# Designing a minibinder for a Nocardia stercoris peptidoglycan endopeptidase

The target is a peptidoglycan endopeptidase from Nocardia stercoris.

Target sequence: MVRATEIAGLDVASLGSGSDSGSGTGLMSGSANLMALLPVPSARGVAAAAIAATQVGKPYEWGGTGPNAWDCSGLVQWAYRMVGIALPRTTWQQAAAGSAVPFMSMMPGDVVVLNDDGSHEGIYIGLGQVLNAYDYGVGVVTTPLKNFDIYAIRRFF

Starting binder: DERIKLLHRLFKKFAYKNGFGEFVANGNLSKEELRKAFKKVFEKAFEEMPDYFTEEEREEISEEMYKRFFA

A model of the two together, with the target as the first chain:
């Protein structure tokens, strides 16, 4: 069994250890070790993926923005906010934002917009796996990327 | 709620079929135009689900979802 945080190379406990996560700048005060890595762009992507992975097991809710339940783009938006990157709210907006990424250049942290109509999304976490708030009854899980058609790949770090 | 799950699927169908997402992504609509277009997608979804929601429920749902996505 491979945990998403092990794939991303980060210890989830270190990301969530700060009791000061409630401030609008919680990453700056509560994640000192991670903050030392954030100037490296790929580290921000890895951190966002690891932060999203802390939500595995929570339910899906259409329009959900947390903390108790998520939809696909709400989870991604939240995870990136925790590393200091503001994303637009909807899958439609995220699919057109950031930088386009070729499939062969995909890295952990890239946002993958999925299905042939772009109706779903998640965060790529490496090893062919996507972290996503999948759907009602399933919730936040990791899912093989091969189960989806890829609509777009966007990088925000 | 099974009604919400069906509504969700229908909303996605009409939003993507009608190019609504492209208009949102391009930012070409005023807030009033966006709100009207968004609620029109709900109207089409509700038409496919007659008798599932009262008029009050329809307004509450569409307004709440608009706030979650764009407010």
């Amino acid at each position: 069994m491979v945990r998403a945080t092990e794939i991303a190379g980060l210890d989830v406990a270190s990301l969530g250890s700060g009791s000061d996560s409630g401030s609008g700048t919680g990453l700056m005060s509560g994640s000192a070790n991670l903050m030392a890595l954030l100037p490296v762009p790929s580290a921000r992507g890895v951190a966002a993926a690891a932060i999203a992975a802390t939500q595995v097991g929570k339910p899906y809710e259409w329009g959900g923005t947390g903390p108790n339940a998520w939809d696909c783009s709400g989870l991604v938006q939240w995870a990136y906010r925790m590393v200091g990157i503001a994303l637009p709210r909807t899958t439609w907006q995220q699919a057109a934002a950031g930088s386009a990424v070729p499939f062969m250049s995909m890295m952990p942290g890239d946002v993958v917009v999925l299905n042939d109509d772009g109706s779903h999304e998640g965060i790529y976490i490496g090893l062919g796996q996507v972290l996503n708030a999948y759907d009602y009854g399933v919730g936040v899980v990791t899912t093989p990327l091969k189960n989806f058609d890829i609509y777009a790949i966007r990088r925000f770090f | 709620d099974e009604r919400i799950k069906l509504l969700h699927r229908l909303f996605k169908k009409f939003a993507y079929k009608n190019g609504f997402g492209e208009f949102v992504a391009n930012g070409n609509l005023s807030k009033e135009e966006l709100r009207k277009a968004f609620k029109k997608v709900f109207e089409k979804a509700f038409e496919e689900m007659p008798d599932y929601f009262t008029e009050e429920e329809r307004e509450e749902i569409s307004e709440e979802m608009y706030k979650r996505f764009f407010a």

Every structure here is predicted, and every verdict on binding comes from scoring those models rather than from measurement.

## Helices 1 and 4 at the target's loops

What does R68K do in the binder's helix 4? It ranks worse than the starting design. Arg68 forms a salt bridge with the target's Glu61 and rests against Gly63. Lysine keeps the charge but offers fewer hydrogen-bonding groups, which may matter, though the variant has no reliable pose to confirm it.

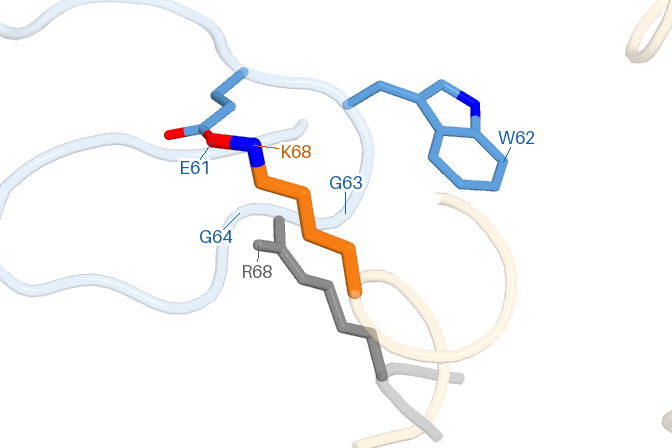
R68K near the target's Glu61, Trp62 and Gly63, with the old side chain gray, the new one orange and target residues blue. Dashes in these pictures mark polar contacts in a single prediction; a bond that most other predictions lack is treated as absent in the text.

How does R68F fare together with K12G in helix 1? The pair ranks far worse. Phenylalanine cannot form the salt bridge, and glycine may loosen the helix where Lys12 only grazes the target's Ser119. Either could be responsible.

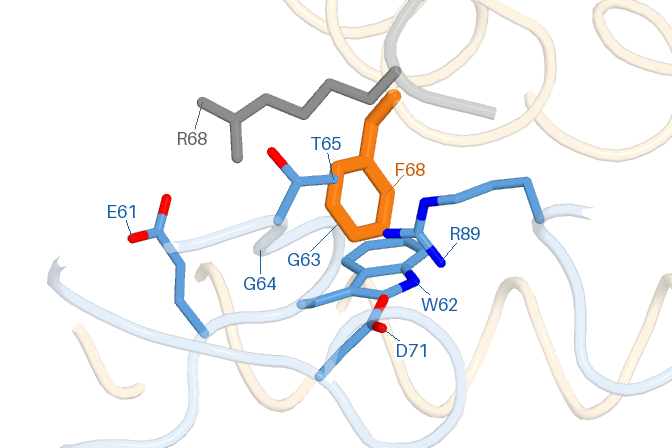
R68F, overlaid on the earlier pose, near the target's Glu61, Gly63 and Arg89.

What about L7S and Y16M, both in helix 1? They are predicted to impair binding severely. Leu7 lies against the target's Trp62, while Tyr16 hydrogen-bonds to Trp92 and contacts Asp117, Gly118 and Ser119. Serine offers little nonpolar surface, and methionine lacks tyrosine's hydroxyl, so both sites may suffer.

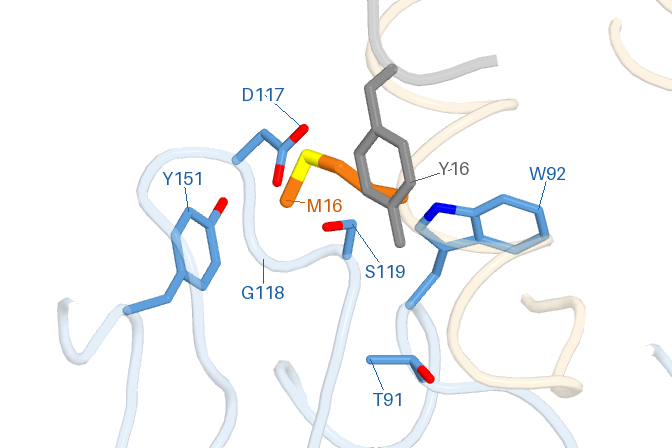
Y16M, overlaid on the earlier pose, near the target's Trp92, Asp117 and Ser119.

How do M65A and F69S affect helix 4? This variant is inferior by the score. Met65 touches the target's Trp62, and Phe69 covers Gly63, Arg89 and Thr90. Shortening both probably leaves this surface poorly filled.

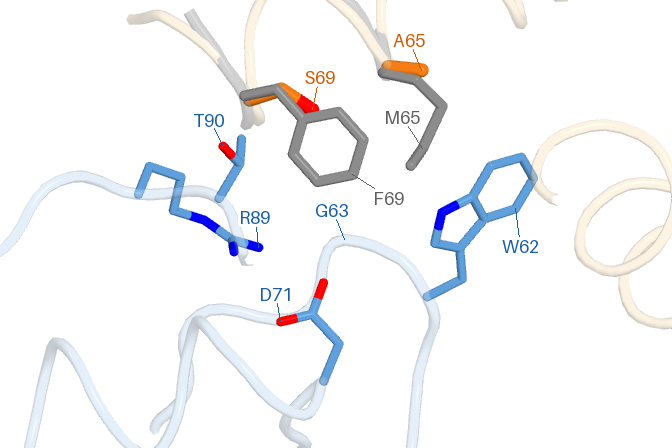
F69S and M65A, overlaid on the earlier pose, near the target's Trp62, Arg89 and Thr90.

What happens with L7W alone? It is predicted to be strongly deleterious. No convincing complex emerges, but a bulky indole plausibly overfills the space that leucine occupies beside the target's Trp62.

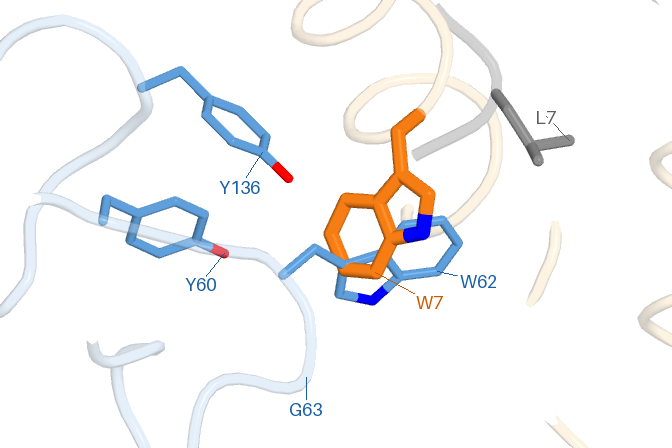
L7W, overlaid on the earlier pose, near the target's Tyr60, Trp62 and Tyr136.

And K5Q, near the start of helix 1? It is predicted to improve binding and becomes the running best. Gln5 leans on the target's Tyr136, as lysine does. The visible gain is at the binder's His8, which adds hydrogen bonds to Trp62 and Tyr136 and packs against the latter. The neutral side chain may let the helix settle differently.

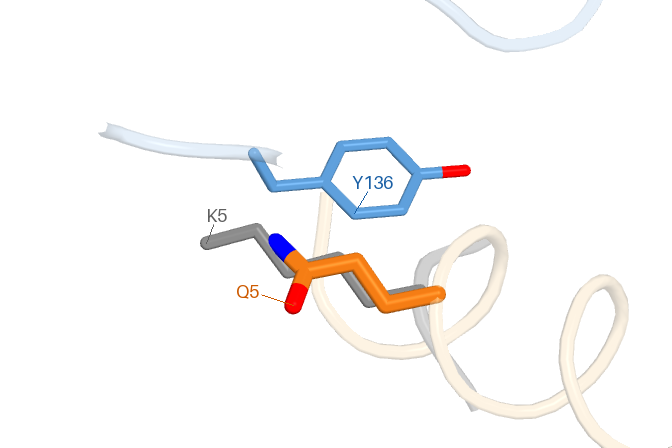
K5Q beside the target's Tyr136.

## Across the binder's contact face

With Gln5 in place, what do L10F and Y16K do? They rank far worse than the running best. Leu10 has no lasting contact with the target, so a ring there might disturb the binder's own packing. Y16K removes the ring that lies against the target's Trp92 and Ser119. This round cannot separate the two effects.

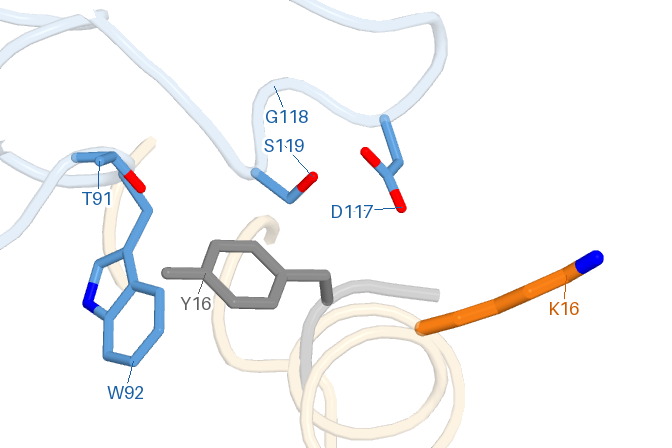
Y16K, overlaid on the earlier pose, near the target's Trp92, Asp117 and Ser119.

How does K17R in helix 1 fare with V24W in helix 2? The combination is predicted to impair binding. Lys17 makes no consistent target contact, whereas Val24 sits against Gln93 on a target helix. Crowding by tryptophan is a reasonable guess, but the pose is uncertain.

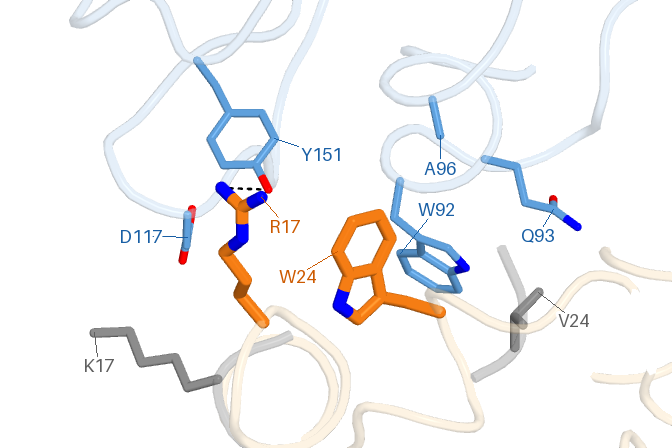
V24W and K17R, with the target's Trp92, Gln93 and Asp117.

What if R68K is paired with N18L in helix 1? The pair is predicted to be about neutral and is not kept. Lys68 still touches the target's Gly63 but loses the Glu61 salt bridge and a backbone hydrogen bond to Arg89. The binder's His8 gives up its recent gains, while Lys12 meets the target's Ser119. Position 18 stays off the interface, and these contacts do not explain the unchanged rank.

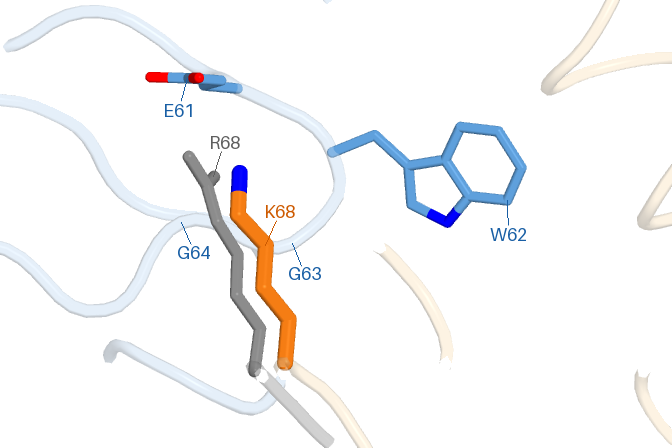
R68K near the target's Glu61, Trp62 and Gly63.

What follows from F11K in helix 1 and F69H in helix 4? The design is far inferior by the score. Phe11 spans the target's Trp62 and Trp92, where a charged lysine seems a poor substitute. Histidine also makes the side chain over the target's Gly63, Arg89 and Thr90 smaller and more polar. Both changes could weaken nonpolar packing.

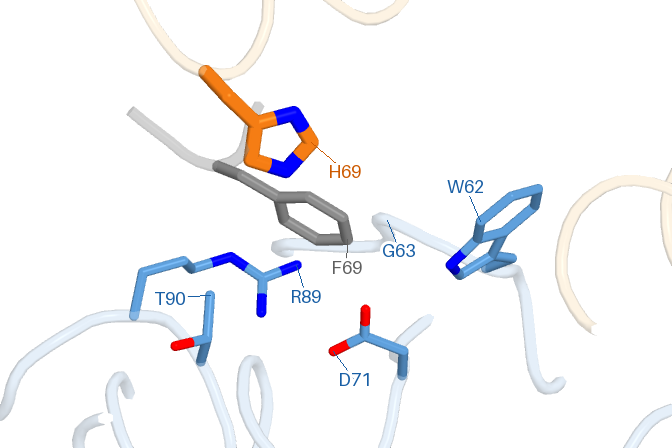
F69H, overlaid on the earlier pose, near the target's Gly63, Arg89 and Thr90.

How does Y16K do alongside K39F in helix 3? This pair ranks far better, and both replacements enter the running best. Lys16 trades tyrosine's contacts with the target's Trp92 and Ser119 for a salt bridge to Asp116 and packing on Asp117, a natural match for an acidic loop.

The binder's His8 now hydrogen-bonds to the target's Tyr60, losing its bond to Trp62 and its Tyr136 contacts. Its Arg68 bonds to the backbone of the target's Gly63, and Phe70 reaches Gln93. Position 39 has no persistent target contact before or after, but may affect the fold. Since Y16K ranks poorly with L10F, the credit belongs to this pair as a whole.

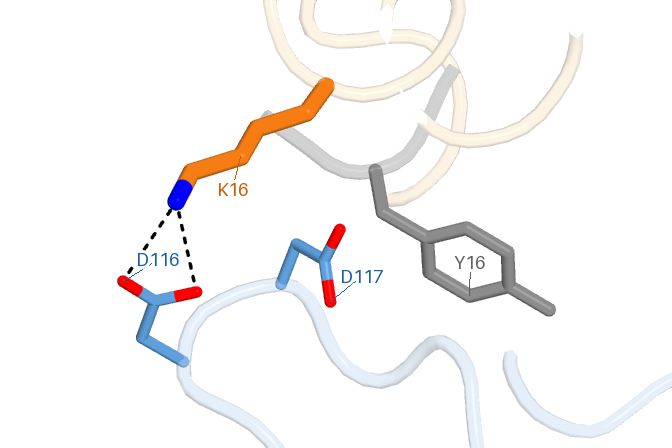
Y16K, with the old binder overlaid on the new pose, beside the target's Asp116 and Asp117.

## Helix 4 and the target's Trp62

What does M65K do by itself? It is predicted to be strongly deleterious. Met65 supplies a flexible, nonpolar contact with the target's Trp62, and in this background a charged tip may be hard to accommodate.

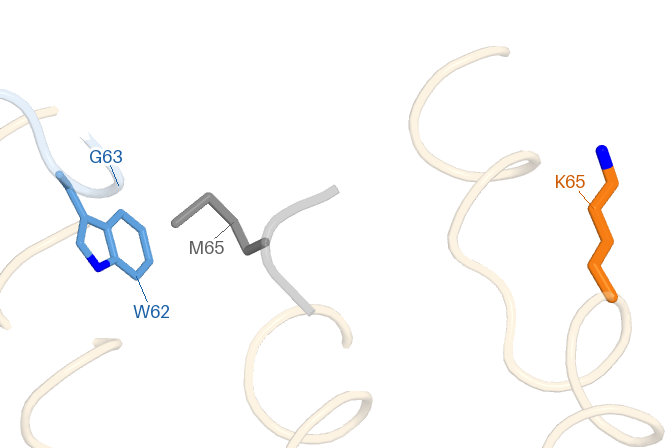
M65K, overlaid on the earlier pose, near the target's Trp62 and Gly63.

And M65R? It also ranks far worse. Arginine puts a broader charged group where methionine meets the target's Trp62, and again no dependable pose results.

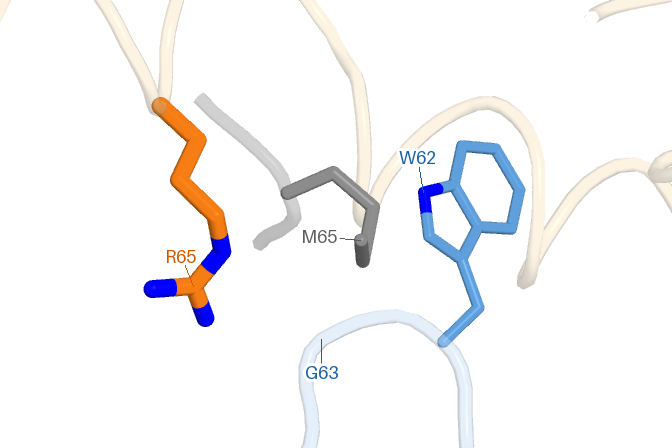
M65R, overlaid on the earlier pose, near the target's Trp62 and Gly63.

What about M65K with S62A, also in the binder's helix 4? The pair is superior by the score and is carried forward. Lys65 packs against the target's Trp62 and adds a hydrogen bond to its backbone, so charge here can be accommodated. The binder's position 62 makes no regular target contact, yet S62A is all that separates this variant from M65K alone. Alanine favors helices and may help hold the lysine in place.

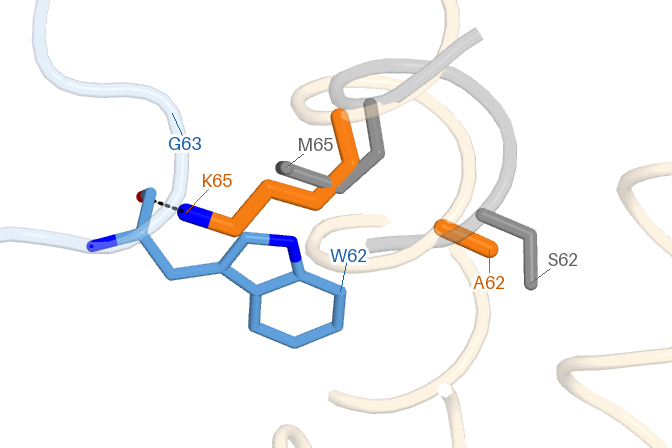
M65K and S62A, with the target's Trp62 and Gly63.

## Helices 2 and 4 around the target's Gln93

What is the effect of F23L in helix 2? It is predicted to be beneficial and joins the running best. Neither side chain steadily touches the target, so contacts cannot explain the gain. Leucine may simply fit better within the binder.

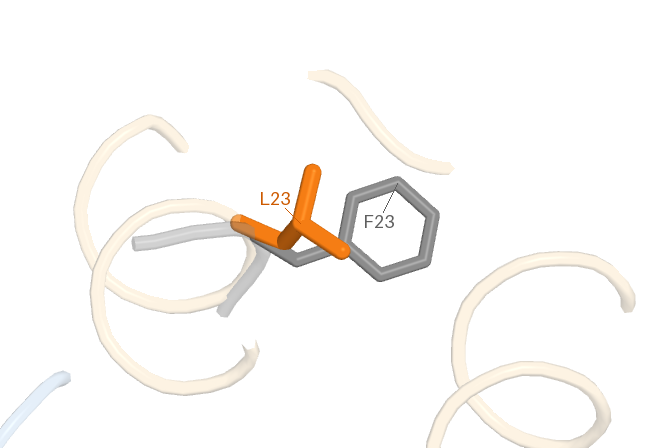
F23L, with no target residue close enough to be drawn.

Does the same replacement behave alike in helix 4, as F70L? No, it ranks far worse. Phe70 rests on the target's Thr90 and Gln93, and leucine keeps neither contact. Neighboring Phe69 also loses the target's Trp62, Gly63 and Arg89, although the binder's Arg68 gains a backbone hydrogen bond to Arg89. The ring at 70 seems to seat this end of the helix.

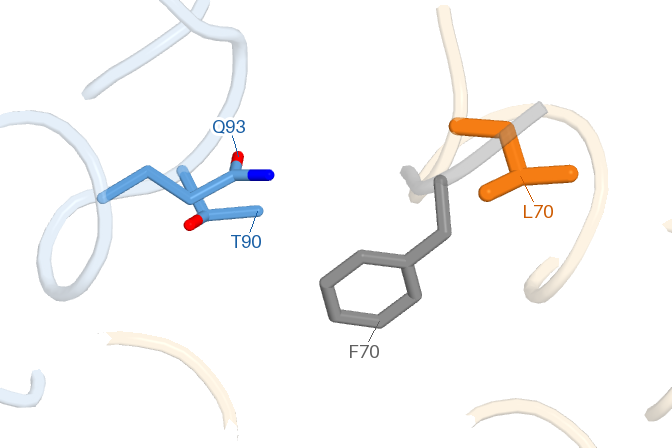
F70L near the target's Thr90 and Gln93.

How do V24T and F70E fare? They are predicted to impair binding greatly. Val24 now contacts the target's Trp92 and Gln93, and threonine makes that spot more polar. Glutamate replaces the ring on the target's Thr90 and Gln93 with a charge. Both plausibly erode the same patch.

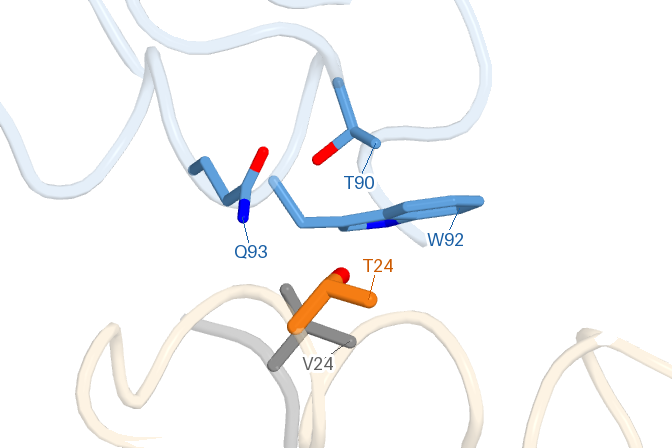
V24T near the target's Thr90, Trp92 and Gln93.

What comes of A15L in helix 1 with F70Q? The result is far inferior by the score. Ala15 just brushes the target's Trp92, so leucine might crowd it. Glutamine, like leucine and glutamate, removes the ring at 70, though its share of the loss is not isolated.

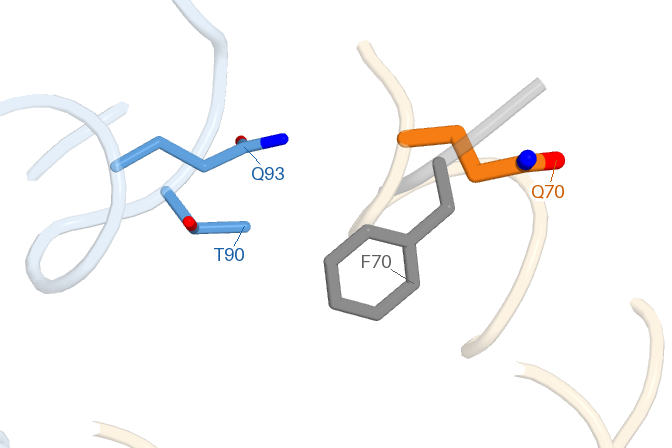
F70Q, overlaid on the earlier pose, near the target's Thr90 and Gln93.

## What this target wants

The overall best design carries K5Q, Y16K, F23L, K39F, S62A and M65K. It ranks far better than the start, and its interface is predicted with confidence.

Final binder: DERIQLLHRLFKKFAKKNGFGELVANGNLSKEELRKAFFKVFEKAFEEMPDYFTEEEREEIAEEKYKRFFA

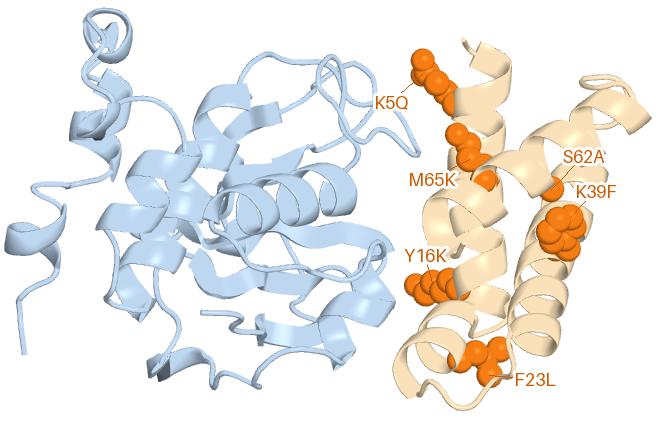
The final complex, with the target pale blue, the binder pale orange and side chains that differ from the start as orange spheres.

The predictions favor a largely nonpolar surround for the target's Trp62, supplied by the binder's Leu7, Phe11, Phe42 and Phe69 together with His8 and Lys65. The binder's Phe20 and compact Val24 cover the target's Trp92, while Phe69 and Phe70 extend the aromatic surface across Arg89, Thr90 and Gln93. Several of these positions are supported only by paired replacements, and His8, Phe20 and Phe42 only by their modelled contacts.

Polar side chains are favored where they find partners: the binder's Gln5 by the target's Tyr136, His8 at Tyr60, Lys16 at Asp116, and Lys65 and Arg68 at the backbone of Trp62 and Gly63. Context matters, since Lys16 ranks well in the company of Phe39, and Lys65 only with Ala62. Away from the interface, leucine is favored over phenylalanine at 23.

The clearest things to avoid, according to the predictions, are tryptophan at 7, loss of the ring at 70, and a positive charge at 65 while the binder keeps Ser62. Paired replacements also caution against polar residues at 11 and 69, and against extra bulk at 15 or 24.